Designing a minibinder for the copper chaperone PCu(A)C

The target is the copper chaperone PCu(A)C from Gammaproteobacteria.

Target sequence: MDESTMYLLRCGAMALLAGSGINATAATLELDTPWMRAPAPAQTNAAIYFQLRNNGPRTMVLDGAQVTGAASAAVHEHRHVDGLMRMSEAGPLPIAPGTALRLEPGGYHLMVFGLEKTPLAGERVPFCLHFADGSEECAAALVKAIGE

Starting binder sequence: MIKIKITKKGMSEKDLIDIALIALESLGDKPSPEDITITFDVTEDGVLVKFSDGREIFYPKNQ

The two are predicted to dock like this:
Amino acid sequence: MDESTMYLLRCGAMALLAGSGINATAATLELDTPWMRAPAPAQTNAAIYFQLRNNGPRTMVLDGAQVTGAASAAVHEHRHVDGLMRMSEAGPLPIAPGTALRLEPGGYHLMVFGLEKTPLAGERVPFCLHFADGSEECAAALVKAIGE
Amino acid sequence: MIKIKITKKGMSEKDLIDIALIALESLGDKPSPEDITITFDVTEDGVLVKFSDGREIFYPKNQ
């Protein structure tokens, strides 16, 4: 078998394997770019931010979260109402088909309570989101230094 | 009412406000209707967050 025939055969096999790998369906929920602002050394609380897109046909209701190494976590909201800032735990959050929930500075955030260790910039903190239908979506938040 | 005062530059206002609000949520179990002023001192070493009730939190840039 000459070198050209072996190369073509390997390319063909690689193409078939790649096609098989690409054949996976998109996830119902997509958790994009999760990150945590590094807490201060004296702080045991922190916030996680991300985008959560619902690619499925039904409304998904985010109703809880757990963060590895933390005592508890819940989605909180900062709202501007007539020039006043309000801070509160969000109730269950519906995410309609084809829409995204954004947790971003100045809005919703995943508040994290009772961290056992202070996470350092560059580390990743595992967490899971819980939904009213009993499903979970898990990821790891990239810890960012202040100002990054 | 929460009043935010930025007295030094060096970071985006949005990020500083968010830092202060997360810090404030961490300090109490329930919202206070009382006025609180949050002041930032941004230096090359980090961000010092000062609350008008005397509490302070320092965020080092190299943690």
């Amino acid at each position: 078998m000459d070198e050209s025939t072996m190369y073509l055969l390997r390319c063909g096999a690689m193409a078939l394997l790649a096609g098989s790998g690409i054949n996976a369906t998109a996830a119902t929920l997509e958790l994009d770019t999760p990150w945590m602002r590094a807490p201060a050394p004296a702080q045991t609380n922190a916030a996680i931010y991300f985008q959560l897109r619902n690619n499925g046909p039904r409304t998904m209701v985010l109703d809880g979260a757990q963060v590895t190494g933390a005592a508890s976590a819940a989605v909180h909201e900062h709202r501007h109402v007539d020039g006043l800032m309000r801070m509160s735990e969000a109730g269950p959050l519906p995410i309609a088909p084809g829409t995204a929930l954004r947790l971003e500075p100045g809005g919703y955030h995943l508040m994290v309570f009772g961290l056992e260790k202070t996470p350092l910039a560059g580390e990743r903190v595992p967490f899971c989101l819980h939904f009213a239908d009993g499903s979970e979506e898990c990821a790891a938040a990239l810890v960012k230094a202040i100002g990054e | 009412m929460i009043k935010i005062k930025i007295t030094k530059k060096g970071m985006s206002e949005k990020d500083l406000i968010d830092i202060a609000l997360i810090a404030l949520e961490s300090l109490g179990d329930k919202p206070s209707p009382e006025d609180i002023t949050i002041t930032f001192d941004v230096t090359e070493d980090g961000v010092l967050v000062k609350f008008s009730d005397g509490r302070e939190i320092f965020y080092p840039k190299n943690q």

All structures and binding outcomes here are computed predictions, and none rests on an experiment.

1. Problem: What does Q to R at position 63, the binder's C-terminal residue, do? Solution: Predicted binding is about the same, so the starting design remains the current lead. Glutamine hydrogen-bonds to the backbone of target P39, whereas arginine rests against target P41 and L120 and forms a backbone hydrogen bond with A121. The exchange appears roughly even.

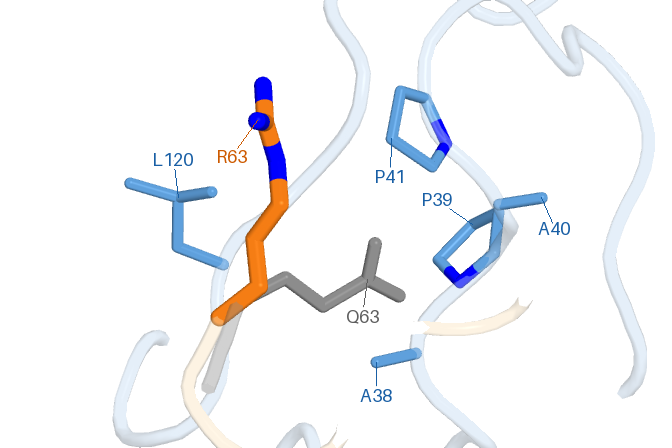
Q to R at position 63 near target P39, P41 and L120, with the old side chain gray, the new one orange and target residues blue. The close-ups each come from a single predicted structure, whose polar contacts are dashed; the text follows the consensus of the predictions, so the two can differ.

2. Problem: How does a mutant fare with K to P at position 14, in the helix, and Y to I at position 59, in the fourth strand? Solution: The predicted effect is negative. In the lead, K14 touches target P105, while Y59 lies against target P39, A40 and I146 and hydrogen-bonds to Q43. The mutant cannot be placed reliably on the target. Proline may disturb the helix, or the lost aromatic ring may matter.

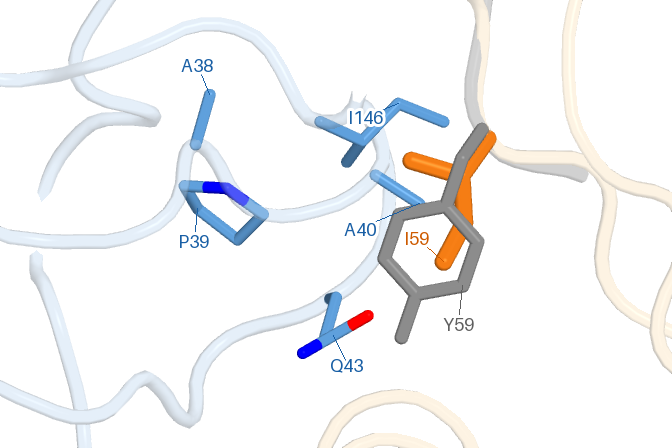
Y to I at position 59, with target P39, A40, Q43 and I146.

3. Problem: What if Y to I at position 59 accompanies Q to R at position 63? Solution: This pair is predicted to weaken binding, and again no dependable bound arrangement emerges. Since the arginine alone is neutral, the likely cause is losing tyrosine, whose broad ring and hydroxyl isoleucine cannot reproduce.

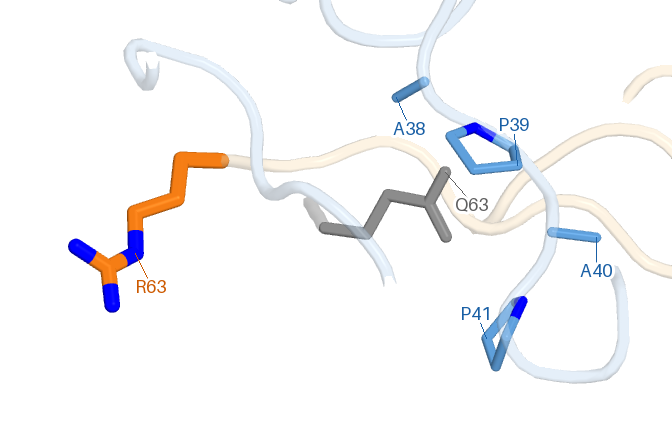
Q to R at position 63, with the mutant overlaid on the lead's pose beside target A38, P39, A40 and P41.

4. Problem: What follows from D to E at position 18, in the binder's helix? Solution: Predicted binding hardly changes, and the lead stays. The longer acid keeps the salt bridge to target R37 and the hydrogen bond to Y49, but loses the bond to the G106 backbone. Binder K14, D15 and I19 also shed contacts, perhaps offset by new packing of E18 on target R37 and Y49 and of binder I57 on target Q43.

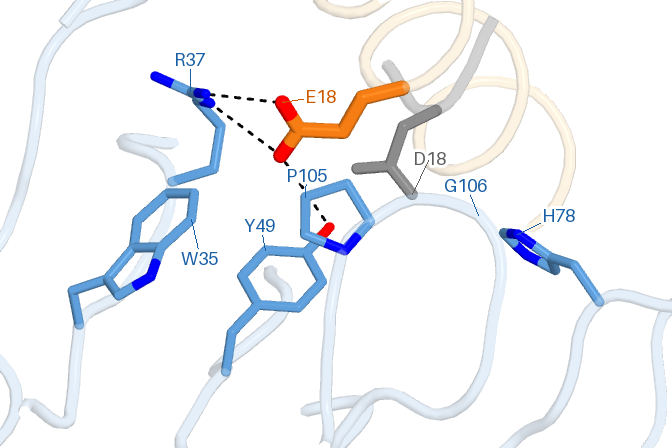
D to E at position 18, with target R37, Y49, P105 and G106.

5. Problem: How does D to E at position 29, in a binder loop, compare? Solution: The predicted effect is neutral, and the mutation is not kept. Neither acid touches the target consistently, so the extra length probably has little to act on.

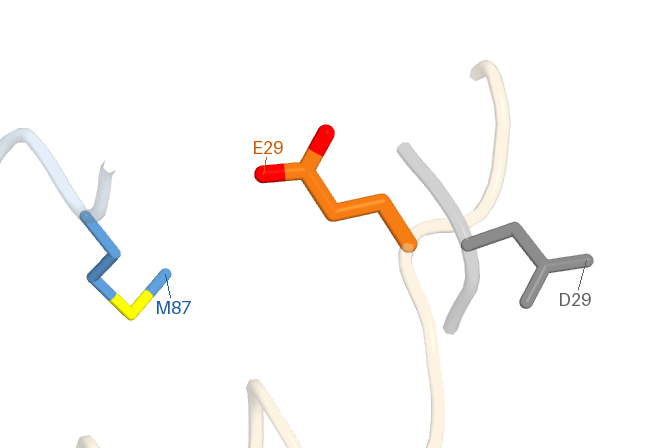
D to E at position 29 near target M87, with the old binder overlaid on the new pose.

6. Problem: What comes of A to H at position 23, in the helix, with E to Q at position 34, in a loop? Solution: The pair is predicted to strengthen binding, and this mutant becomes the current lead. Alanine only grazes target Q43, while histidine reaches it with a hydrogen bond. Binder S26 gains a backbone hydrogen bond to target N45, and binder I57 meets target A40. Position 34 has no stable contact either way, making histidine the more plausible contributor, though neither mutation is tested alone.

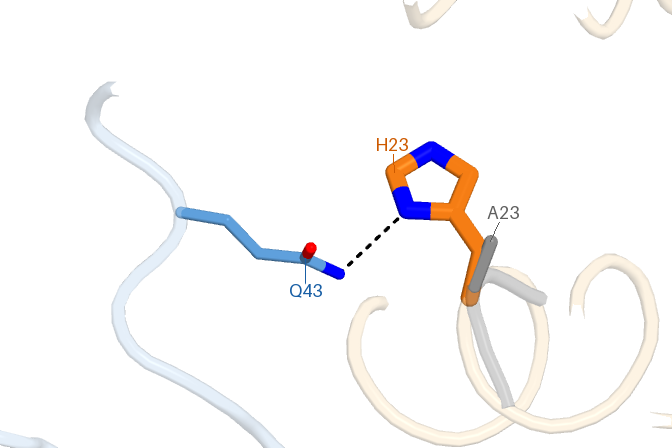
A to H at position 23, with target Q43.

7. Problem: What about E to K at position 25, in the helix, with Y to L at position 59? Solution: The predicted effect is strongly negative, with no trustworthy placement on the target. In the lead, E25 hydrogen-bonds to target H76, H78 and H109. Lysine reverses the charge and cannot accept such bonds, while leucine removes the ring that covers target P39, A40 and I146. Both mutations may contribute.

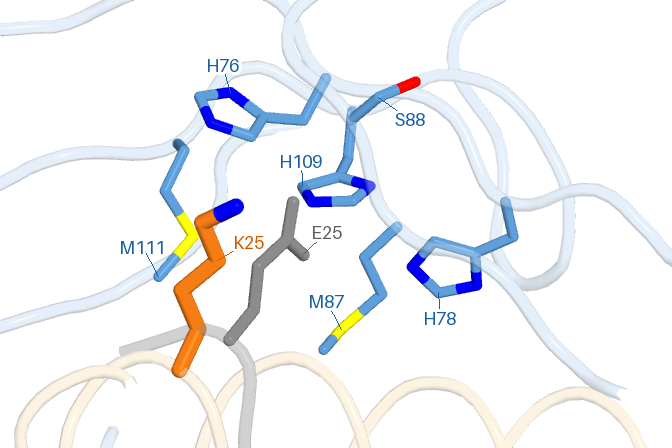
E to K at position 25, with target H76, H78, M87, H109 and M111.

8. Problem: How do I to V at position 22, in the helix, and P to I at position 33, in a loop, fare together? Solution: Their predicted effect is positive, and both enter the current lead. Valine keeps isoleucine's contacts with target A47, H109 and M111 but leaves H78. Unlike proline, the new I33 nestles against target M87. Binder I2 also reaches target M85, while binder D15 loses its salt bridge to target R37. Better hydrophobic coverage of the methionines may explain the gain, but the credit cannot be divided.

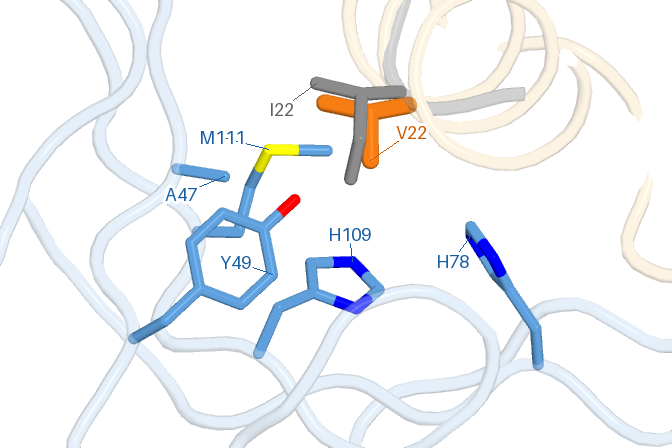
I to V at position 22, with target A47, H78, H109 and M111.

9. Problem: What happens with K to A at position 14 and K to Y at position 61, in the binder's tail? Solution: Predicted binding weakens. Alanine gives up lysine's contact with target P105, and tyrosine touches target I146 just as its predecessor does. The salt bridge from binder D15 to target R37 returns, apparently without compensating.

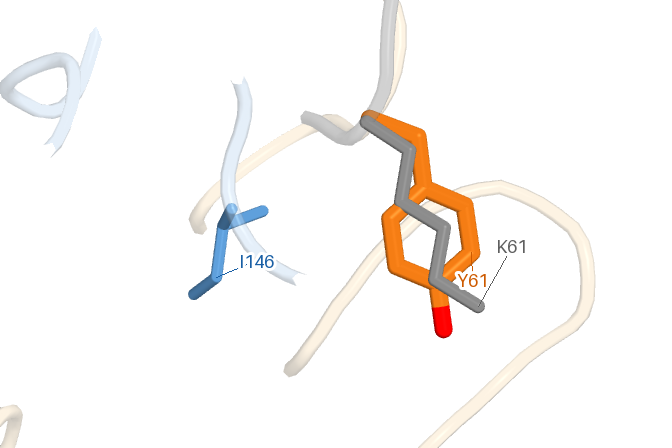
K to Y at position 61, with target I146.

10. Problem: What if K to Y at position 61 comes with I to A at position 57, in the fourth strand? Solution: The predicted effect is negative. Alanine loses isoleucine's packing on target A40, and tyrosine again meets only target I146. Binder D18 gains a hydrogen bond to target H78, but either mutation could outweigh it.

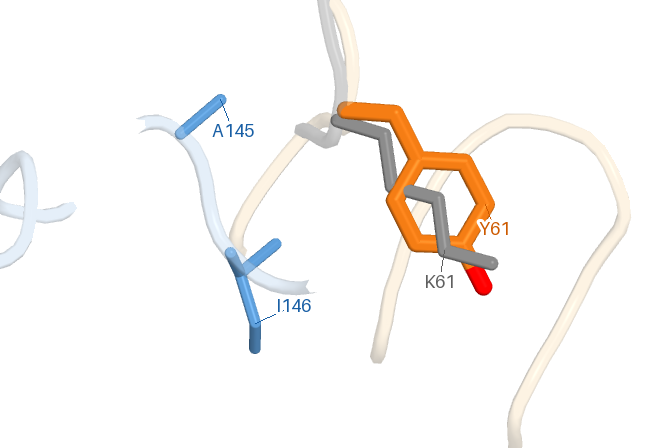
K to Y at position 61, with target A145 and I146.

11. Problem: What do two helix mutations, D to S at position 18 and S to F at position 26, produce? Solution: They are predicted to weaken binding greatly. Serine at 18 still touches target P105 but forfeits the R37 salt bridge and the hydrogen bonds to Y49 and G106. Phenylalanine reaches target F113 but loses the hydrogen bonds to N45, and binder V22 and I57 lose packing too. Stripping polar anchors from two parts of the helix is a likely explanation.

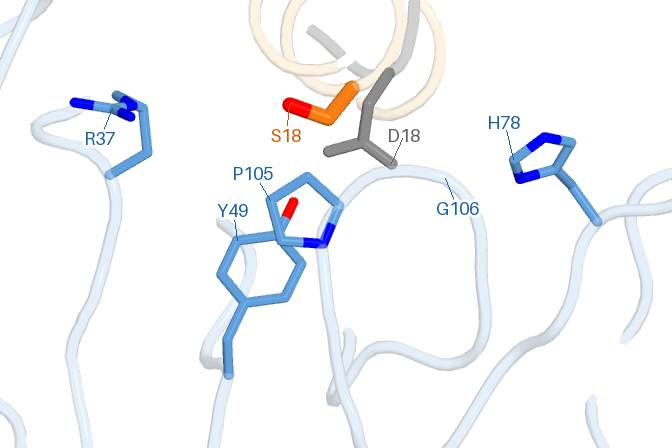
D to S at position 18, with target R37, Y49, P105 and G106.

12. Problem: What is the effect of L to F at position 21, in the helix? Solution: It is predicted to strengthen binding and joins the current lead. Leucine contacts target H78, M85 and M87, while phenylalanine contacts just the two methionines. Aromatic rings pair well with methionine sulfur, so a better fit may matter more than the lost histidine contact.

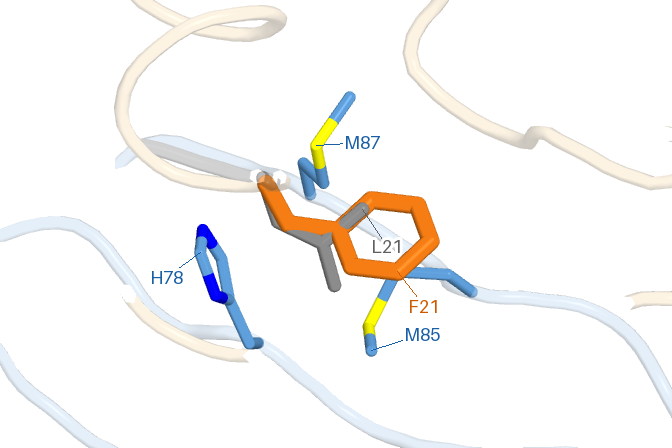
L to F at position 21, with target H78, M85 and M87.

13. Problem: How does M to L at position 11, in the loop before the helix, fare? Solution: The predicted effect is negative. Methionine spans target I146 and G147, but the branched leucine touches only G147, perhaps for lack of reach. Binder I2 also loses its packing on target M85, and binder I33 its backbone hydrogen bond to that residue.

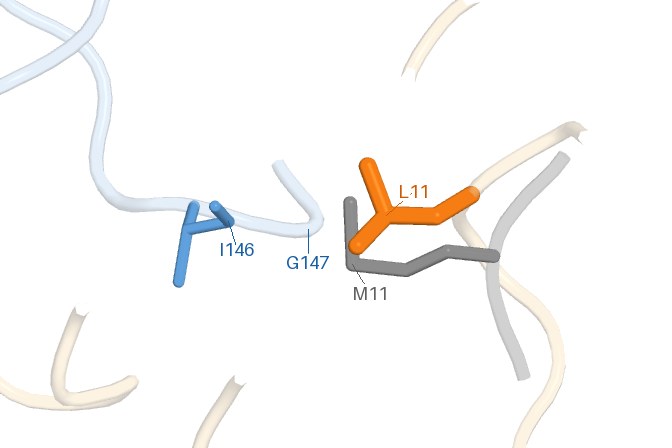
M to L at position 11, with target I146 and G147.

14. Problem: What does K to Y at position 61 do alone? Solution: It is predicted to weaken binding. Contact with target I146 persists, and binder S32 gains a hydrogen bond to target R86, so the contacts do not explain the loss. The result suggests that this tyrosine also burdens mutants 9 and 10.

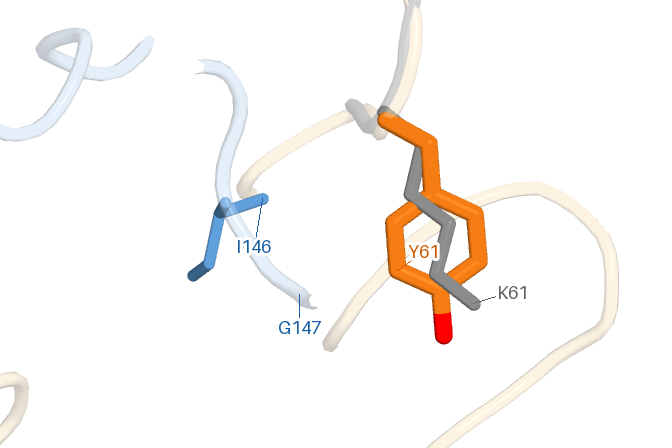
K to Y at position 61, with target I146 and G147.

15. Problem: What results from D to N at position 29 with Y to H at position 59? Solution: Predicted binding falls sharply. Position 29 loses only a glancing contact with target M87. Histidine retains tyrosine's packing partners and adds a hydrogen bond to the backbone of target A38. Farther away, however, binder P31 and I33 lose their backbone hydrogen bonds to target M87 and M85. That loosened loop may be the cost, and either mutation could cause it.

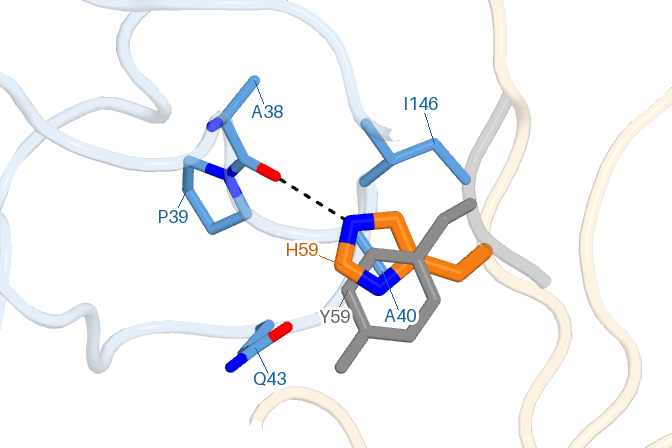
Y to H at position 59, with target A38, P39, A40 and I146.

16. Problem: What follows from L to Y at position 24, in the helix? Solution: The predicted effect is strongly negative. Neither residue holds a contact with the target here, yet binder P31 and I33 again lose their backbone bonds. The bulkier ring may displace that loop, and gains elsewhere, such as binder F21 touching target H78, seem insufficient.

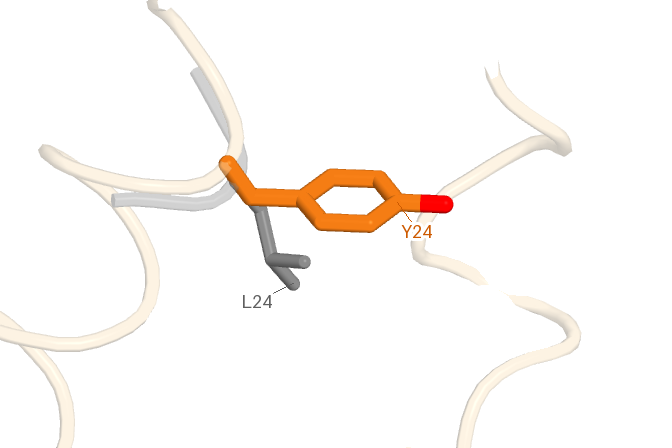
L to Y at position 24, with no target residue near enough to show.

17. Problem: How do E to V at position 13 and I to V at position 19, both in the helix, compare? Solution: Together they are predicted to weaken binding. Position 13 has no lasting target contact, and V19 still meets target R37 and I146, but binder K61 slips off target I146. Thinner packing or valine's low helix propensity could be responsible.

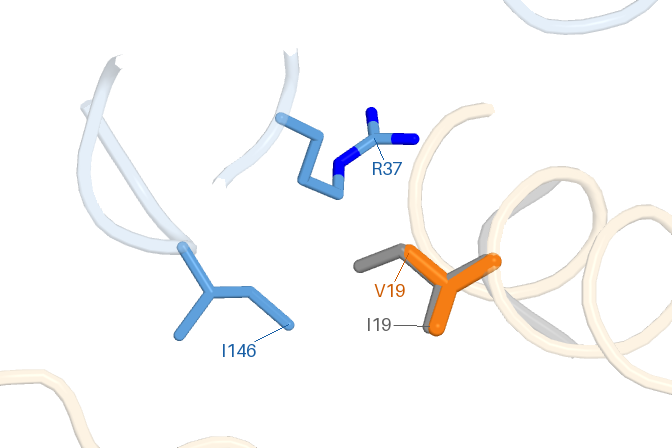
I to V at position 19, with target R37 and I146.

The best design is mutant 12, predicted to bind far better than the start, with a confidently modelled interface. It carries L to F at position 21, I to V at position 22, A to H at position 23, P to I at position 33 and E to Q at position 34.

Final binder sequence: MIKIKITKKGMSEKDLIDIAFVHLESLGDKPSIQDITITFDVTEDGVLVKFSDGREIFYPKNQ

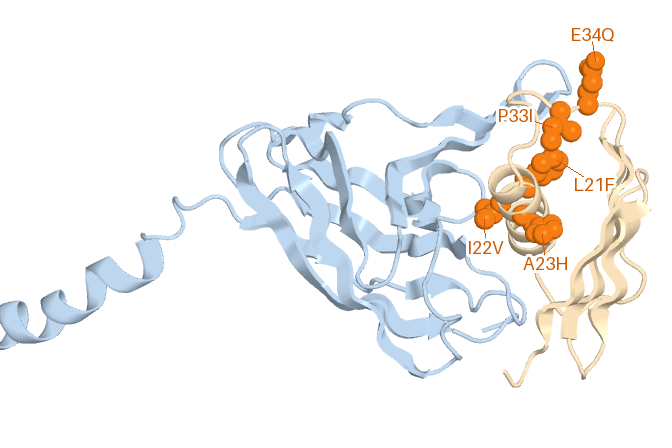
The final complex, with the target pale blue, the binder pale orange and side chains that differ from the start as orange spheres.

The predictions favor a binder helix that combines polar anchors with hydrophobic packing. It has an acid at position 18 for target R37 and Y49, glutamate at 25 for target H76, H78 and H109, and hydrogen-bonding residues at 23 and 26 for target Q43 and N45. Phenylalanine at 21 suits target M85 and M87, and a compact hydrophobic residue at 22 fits against target H109 and M111. Beyond the helix, they favor backbone pairing of binder positions 31 and 33 with target M87 and M85, methionine at 11 and lysine at 61 beside target I146, and isoleucine at 57 and tyrosine at 59 over target A40.

They disfavor leucine at 11 and tyrosine at 24 or 61. Every mutant that replaces binder Y59 or removes the acid at 18 or 25 also has weaker predicted binding, although each carries a second mutation. Added contacts appear to be a poor trade when they come at the expense of these anchors or the loop's backbone bonds.